Substitutions in a minibinder against a transglycosylase SLT domain

The surface this binder covers combines a loop bearing an aromatic ring, an aspartate and arginines with nearby helices that offer both greasy and positively charged side chains. It belongs to a transglycosylase SLT domain-containing protein from Verrucomicrobiota, and the 73-residue minibinder meets it with two helices and their connecting loop. All structures here are models, so every effect on binding is a prediction, not a measurement.

Target sequence: MRAVAVEHHLDPMLVKAVVWRESRFDARKYGIRGERGLMQVSEKAATEWARENKIAPWRVEQLFDPKTNLEAGSWYLHRALEHWGHQVDPLPFALAEYNAGASRAQRWSGGNGIADIPAEKFLQNIDFPATRKYIDSIIDRHKFYQRRGRM

Starting binder: SEDEAALAEFEANIAASKAAAKWLVEEGDISPEEGREIVAHNKASHARKLRRERARRHGLPVPPENLPTEDEQ

Modelled complex:
Amino acid sequence: MRAVAVEHHLDPMLVKAVVWRESRFDARKYGIRGERGLMQVSEKAATEWARENKIAPWRVEQLFDPKTNLEAGSWYLHRALEHWGHQVDPLPFALAEYNAGASRAQRWSGGNGIADIPAEKFLQNIDFPATRKYIDSIIDRHKFYQRRGRM
Amino acid sequence: SEDEAALAEFEANIAASKAAAKWLVEEGDISPEEGREIVAHNKASHARKLRRERARRHGLPVPPENLPTEDEQ
Repeated sequence: MRAVAVEHHLDPMLVKAVVWRESRFDARKYGIRGERGLMQVSEKAATEWARENKIAPWRVEQLFDPKTNLEAGSWYLHRALEHWGHQVDPLPFALAEYNAGASRAQRWSGGNGIADIPAEKFLQNIDFPATRKYIDSIIDRHKFYQRRGRM
Repeated sequence: SEDEAALAEFEANIAASKAAAKWLVEEGDISPEEGREIVAHNKASHARKLRRERARRHGLPVPPENLPTEDEQ
């Protein structure tokens, strides 16, 4: 987990918080929309990851392997953070994209890709209570892991 | 039978959960105590799924999907 997070330019404590929220560390979790494993990676996201990184042969069941899942999920999370790198605080925006998709995250940002919008205002614009709770819980868990200094 | 296949799948999922937790402990990602808690939590989750699926196959009342603590979170 730590090595994979660092390879993808992520804080390992952030990846740990996402794994906690997505699966409670269950490598065999199967989500209602077909999300799989530790980071609840969708088949679409994993297929894109495999294509971009020339992973072949590829089968979606490989997402139940913990290292493979962390590779695909960390790749997607990093890409979401890069999409929002123009924001002073990209994390809430990237987590919204991870959970609800880029189109919804863009809508909640007001559609302006240039101007910085305060994360608090962005969170107020989210009309999916489940997505807002998802973001808040990960941010809180990330802070919890950072304060304990565990990894 | 379907019941035997479901039990085999449950056992495979628990073994895989233990292996993943062990790997995370060996990498220093989680403590041994966290690993034990994760395995216990995951076993309970898979056991509920197994019981729910079995009840559906036999036309019986389906138990609740979540434990009260999961519903409260």

At the start, the binder's first helix sets Asn13 and Ala16 against target Arg28, and Trp23 against target Pro66, Lys67 and Leu70. Its second helix runs along the target loop around Phe25. Each round makes one substitution in the current lead, the best design so far, and is judged against it.

The first round is I30V. Binder Ile30, in the connecting loop, only grazes target Lys16 and Phe25. The variant is a better predicted binder and becomes the current lead. Val30 rests against Phe25, and binder Leu24 now reaches that ring too. Valine keeps the branched, hydrophobic character with one carbon fewer, which may let both side chains settle around the ring.

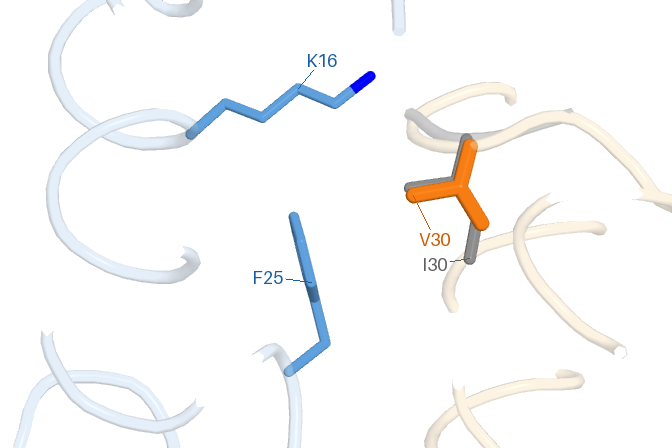
I30V near target Lys16 and Phe25, with the old side chain gray, the new one orange and target residues blue. Each close-up shows one of several predicted models, with close polar atoms joined by dashes; the text follows the consensus of the predictions, so the two can differ.

Next door comes D29E. Binder Asp29 hydrogen-bonds to the backbone of target Met1 and Arg2, leans on Met1, and bonds to target Lys16 through its own backbone. The substitution is predicted to destabilize the complex greatly. Glu29 keeps most of these contacts but loses the Met1 hydrogen bond, and binder Ala20 leaves target Pro66. The longer side chain may shift the binder as it reaches for the same site.

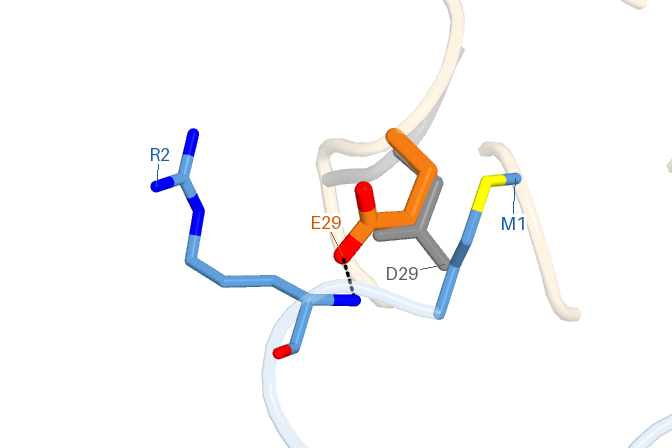
D29E with target Met1 and Arg2.

G28E adds a charged side chain at binder Gly28, a loop residue with no steady target contact. Predicted binding is essentially unchanged. Glu28 finds no lasting partner either, which probably explains the indifference.

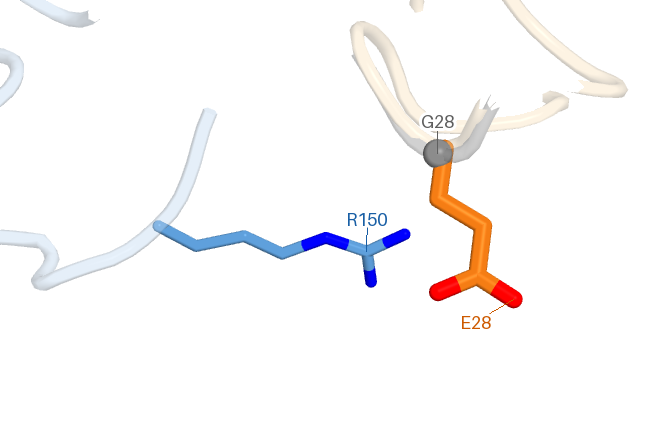
G28E with target Arg150.

At the binder's C-terminus, Q73N shortens Gln73, which brushes target Arg21, Arg24 and Lys29. The complex is predicted to be about as stable as before. Asn73 merely skims target Trp20, so one glancing encounter seems to replace another.

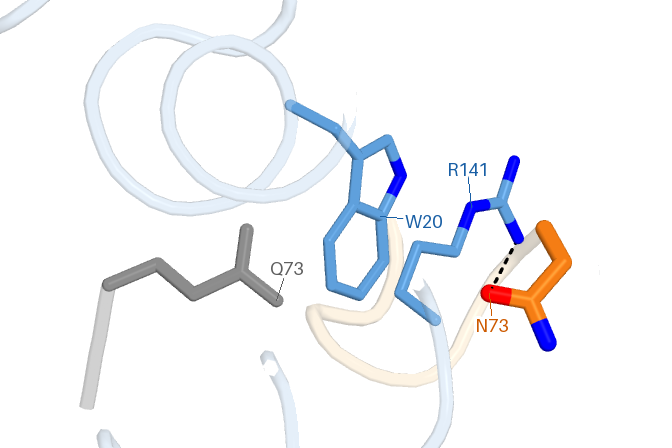
Q73N with target Trp20 and Arg141, the old binder overlaid on the new pose.

E34I removes a charge from the second helix, where binder Glu34 forms a salt bridge with target Lys16 and lies against target Met151. The result is neither a better nor a poorer predicted binder. Ile34 only grazes Met151, the bridge is gone, and binder Val30 loses Phe25. The bridge appears dispensable, perhaps because water competes well for exposed charges.

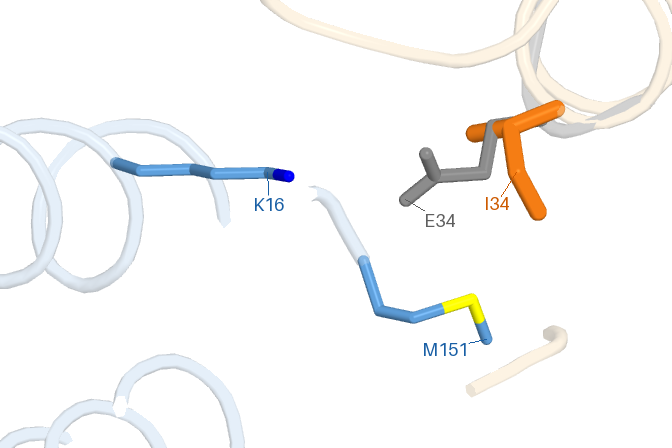
E34I with target Lys16 and Met151.

E34P replaces the same glutamate, with its links to target Lys16 and Met151. This variant is a far poorer predicted binder. Pro34 still touches Met151, and the missing bridge is an unlikely cause, since isoleucine lacks it too. Proline has no backbone amide hydrogen and restricts backbone angles, so it probably disturbs the helix.

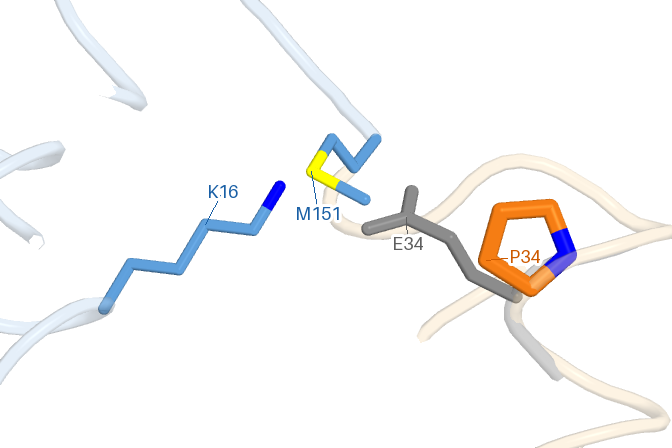
E34P with target Lys16 and Met151.

Back in the binder's tail, E72L replaces Glu72, which forms a salt bridge with target Lys133. Predicted stability holds level. Leu72 makes only faint contact with target Arg24 and Arg141, suggesting that a charge pair on this probably mobile tail is worth little.

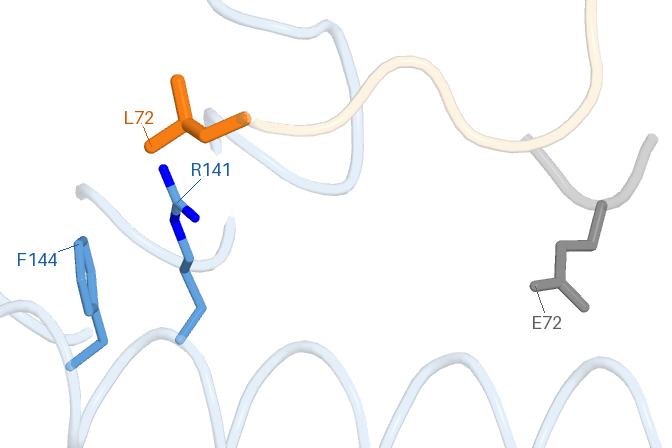
E72L with target Arg141 and Phe144, the old binder overlaid on the new pose.

A12E places an acid on the first helix, where binder Ala12 has no consistent contact with the target. It is predicted to stabilize the complex, and the current lead now carries both I30V and A12E. Glu12 touches target Arg28 only lightly. Opposite charges attract without close contact, so the gain may be electrostatic, though the contacts alone do not establish this.

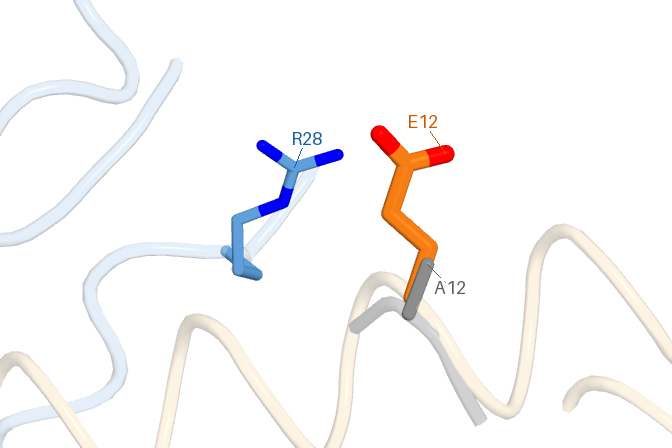
A12E with target Arg28.

I38F enlarges binder Ile38, which sits against target Phe25 from the second helix. The modeled complex is destabilized. Phe38 still meets Phe25, but binder Leu24 loses the ring and binder Ser17 loses its hydrogen bond to target Asp26. The rigid aromatic side chain likely crowds a space that isoleucine already fills.

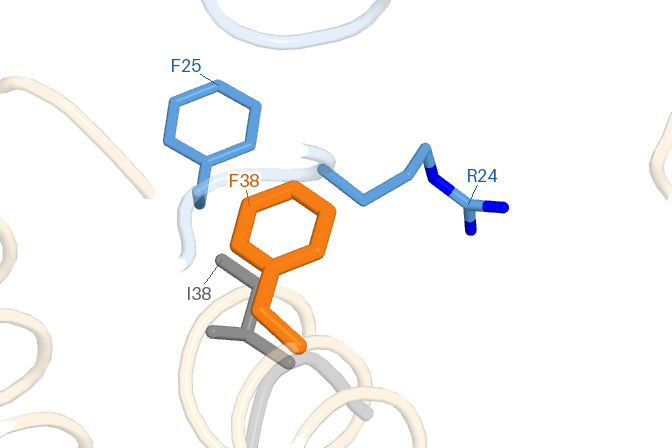
I38F with target Arg24 and Phe25.

Q73M returns to binder Gln73, which in the current lead skims target Trp20, Arg21 and Arg24. The prediction hardly moves. Met73 has no steady contact, and together with the asparagine result this suggests the terminus contributes little.

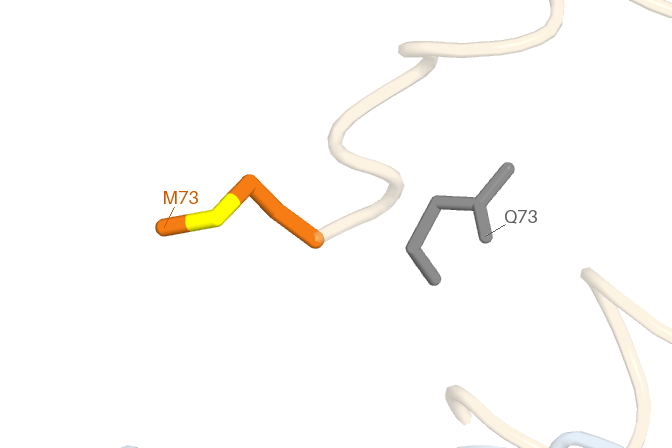
Q73M, the old binder overlaid on the new pose, with no target residue close enough to draw.

With W23M, a flexible chain replaces binder Trp23, whose rings cover target Pro66, Lys67 and Leu70. A much poorer predicted binder results. Met23 reaches only Pro66, while binder Ala20 loses Pro66 and Ser17 loses target Asp26. Methionine is hydrophobic too, but apparently cannot supply the broad, flat face this patch suits.

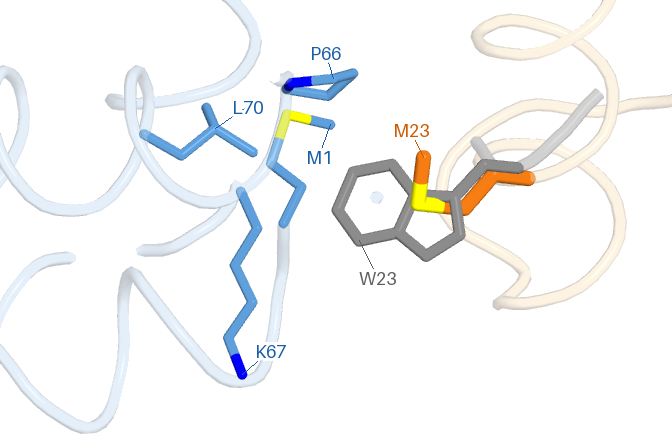
W23M with target Met1, Pro66, Lys67 and Leu70.

L24Y alters binder Leu24, the first helix's contact with target Phe25. No clear change in stability is predicted. Tyr24 touches target Met1, Phe25 and Leu38 and hydrogen-bonds to the Phe25 backbone, but binder Ser17, Ala20 and Val30 lose their contacts with target Asp26, Pro66 and Phe25, respectively. Gains and losses plausibly cancel.

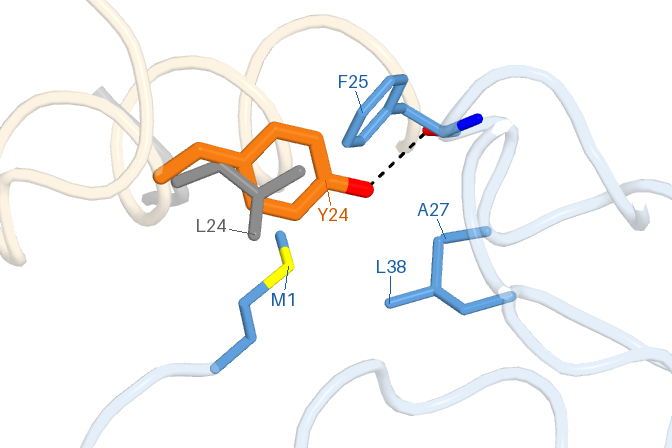
L24Y with target Met1, Phe25, Ala27 and Leu38.

D29E is now tried with Glu12 in place, binder Asp29 still engaging target Met1, Arg2 and Lys16. Again it is predicted to destabilize the complex severely. This time Glu29 retains all of aspartate's hydrogen bonds, while binder Ser17 loses target Asp26. The Met1 bond lost earlier therefore cannot be the whole explanation; strain from the extra carbon is possible, but the contacts leave the cause open.

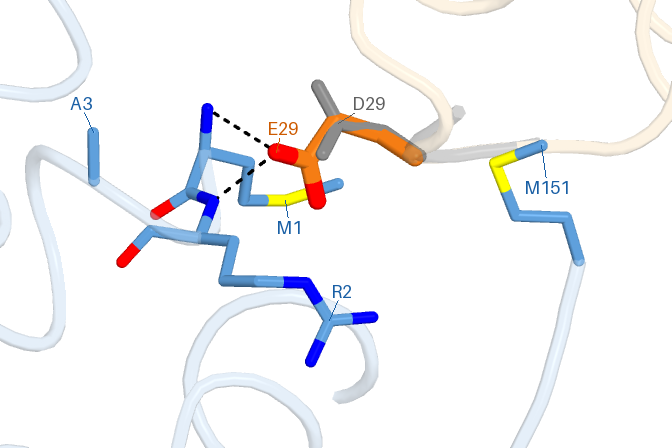
D29E with target Met1, Arg2, Ala3 and Met151.

H41W enlarges binder His41, which lies along target Arg24 from the second helix. The two designs are comparable predicted binders. Trp41 keeps that contact, although binder Ser17 lets go of target Asp26. Either flat ring can presumably lie against an arginine, and the larger one finds no new partner.

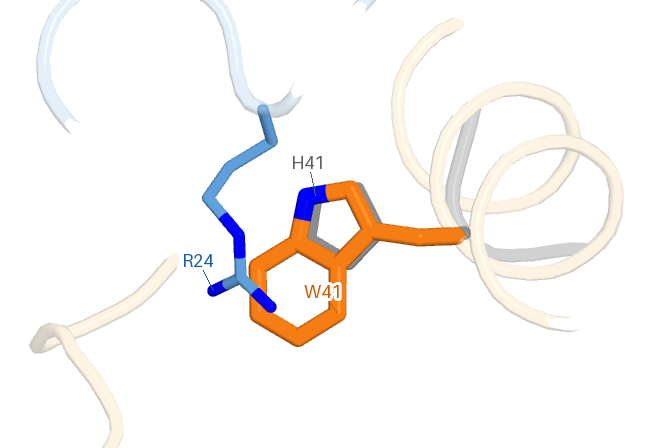
H41W with target Arg24.

A16E introduces an acid at binder Ala16, which nestles against target Arg28. Modeled stability stays much the same. Glu16 touches Arg28 without forming a salt bridge, and with binder Glu12 nearby, further negative charge may have little to add.

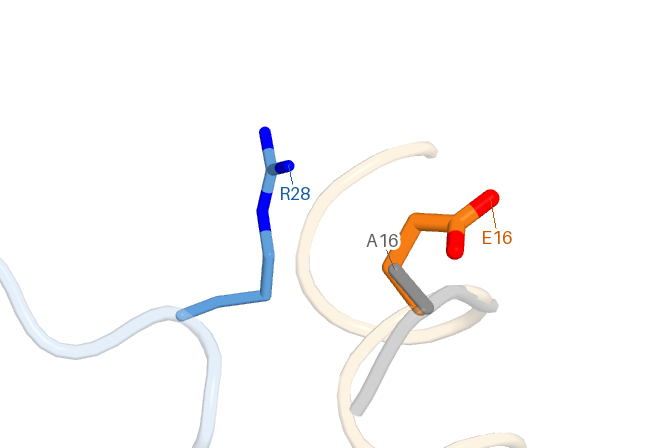
A16E with target Arg28.

E12D shortens binder Glu12, at the fringe of target Arg28. The predicted effect is negligible, so glutamate stays. Asp12 does form a salt bridge with Arg28, and the tie suggests that nearby negative charge matters more here than a particular pairing.

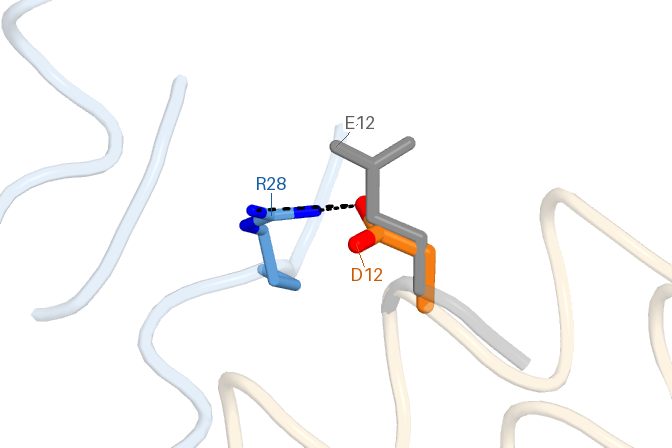
E12D with target Arg28.

D29K reverses the charge of binder Asp29, the partner of target Met1, Arg2 and Lys16. The variant is about as good a predicted binder as the current lead, which stays in place. Lys29 gives up all those contacts and lies against target Leu70, and binder Ser17 loses target Asp26. Aspartate is thus not essential. Lysine may compensate through its new contact, whereas glutamate stays at the original site and perhaps fits it awkwardly.

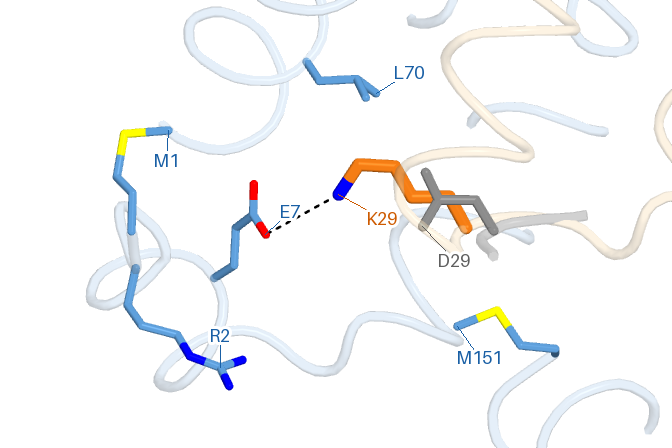
D29K with target Met1, Arg2, Glu7, Leu70 and Met151.

N42E changes binder Asn42, on the second helix, which hydrogen-bonds to the backbone of target Phe25 and rests against target Asp26. The complex is predicted to be far less stable. The model cannot place this variant reliably, so no new contacts can be read from it. Glutamate lacks asparagine's hydrogen-bond donor and would bring negative charge beside Asp26, and either could be responsible.

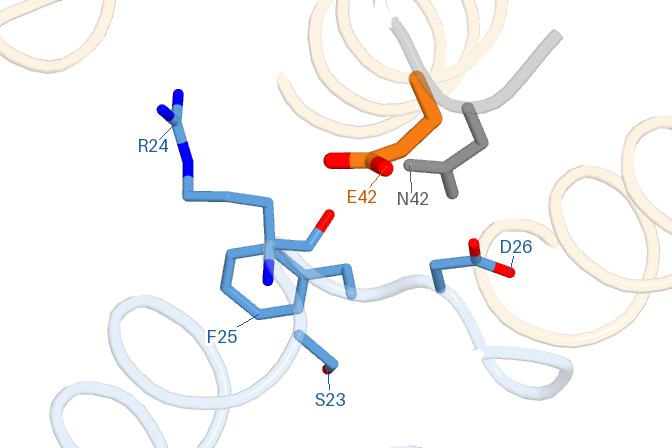
N42E with target Ser23, Arg24, Phe25 and Asp26.

The best design overall carries I30V and A12E. It is a far better predicted binder than the starting design, and its interface is modeled with confidence.

Final binder: SEDEAALAEFEENIAASKAAAKWLVEEGDVSPEEGREIVAHNKASHARKLRRERARRHGLPVPPENLPTEDEQ

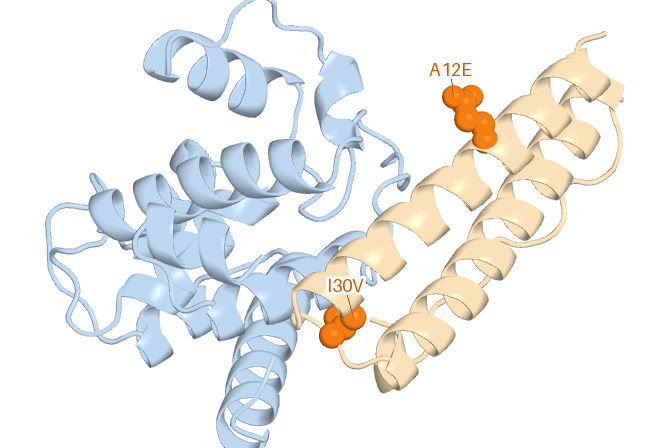
The final complex, with the target pale blue, the binder pale orange and side chains that differ from the start as orange spheres.

The predictions favor a broad aromatic at binder position 23, covering target Pro66, Lys67 and Leu70, and hydrophobic side chains around target Phe25: valine at 30, isoleucine at 38, and leucine or tyrosine at 24. Beside target Phe25 and Asp26 they favor the neutral amide of Asn42, and near target Arg28 either acid at binder position 12. Binder Asn13 and His46 also hydrogen-bond to target Arg28 and Asp26, respectively, though neither is varied here.

On the binder, position 29 accepts aspartate or lysine and position 41 either ring tried, while the substitutions at 16, 28, 72 and 73 make little predicted difference. The models argue against methionine at 23, glutamate at 29 or 42, proline at 34 and phenylalanine at 38. On this surface they seem to reward side chains of fitting size and shape more than added contacts or individual salt bridges.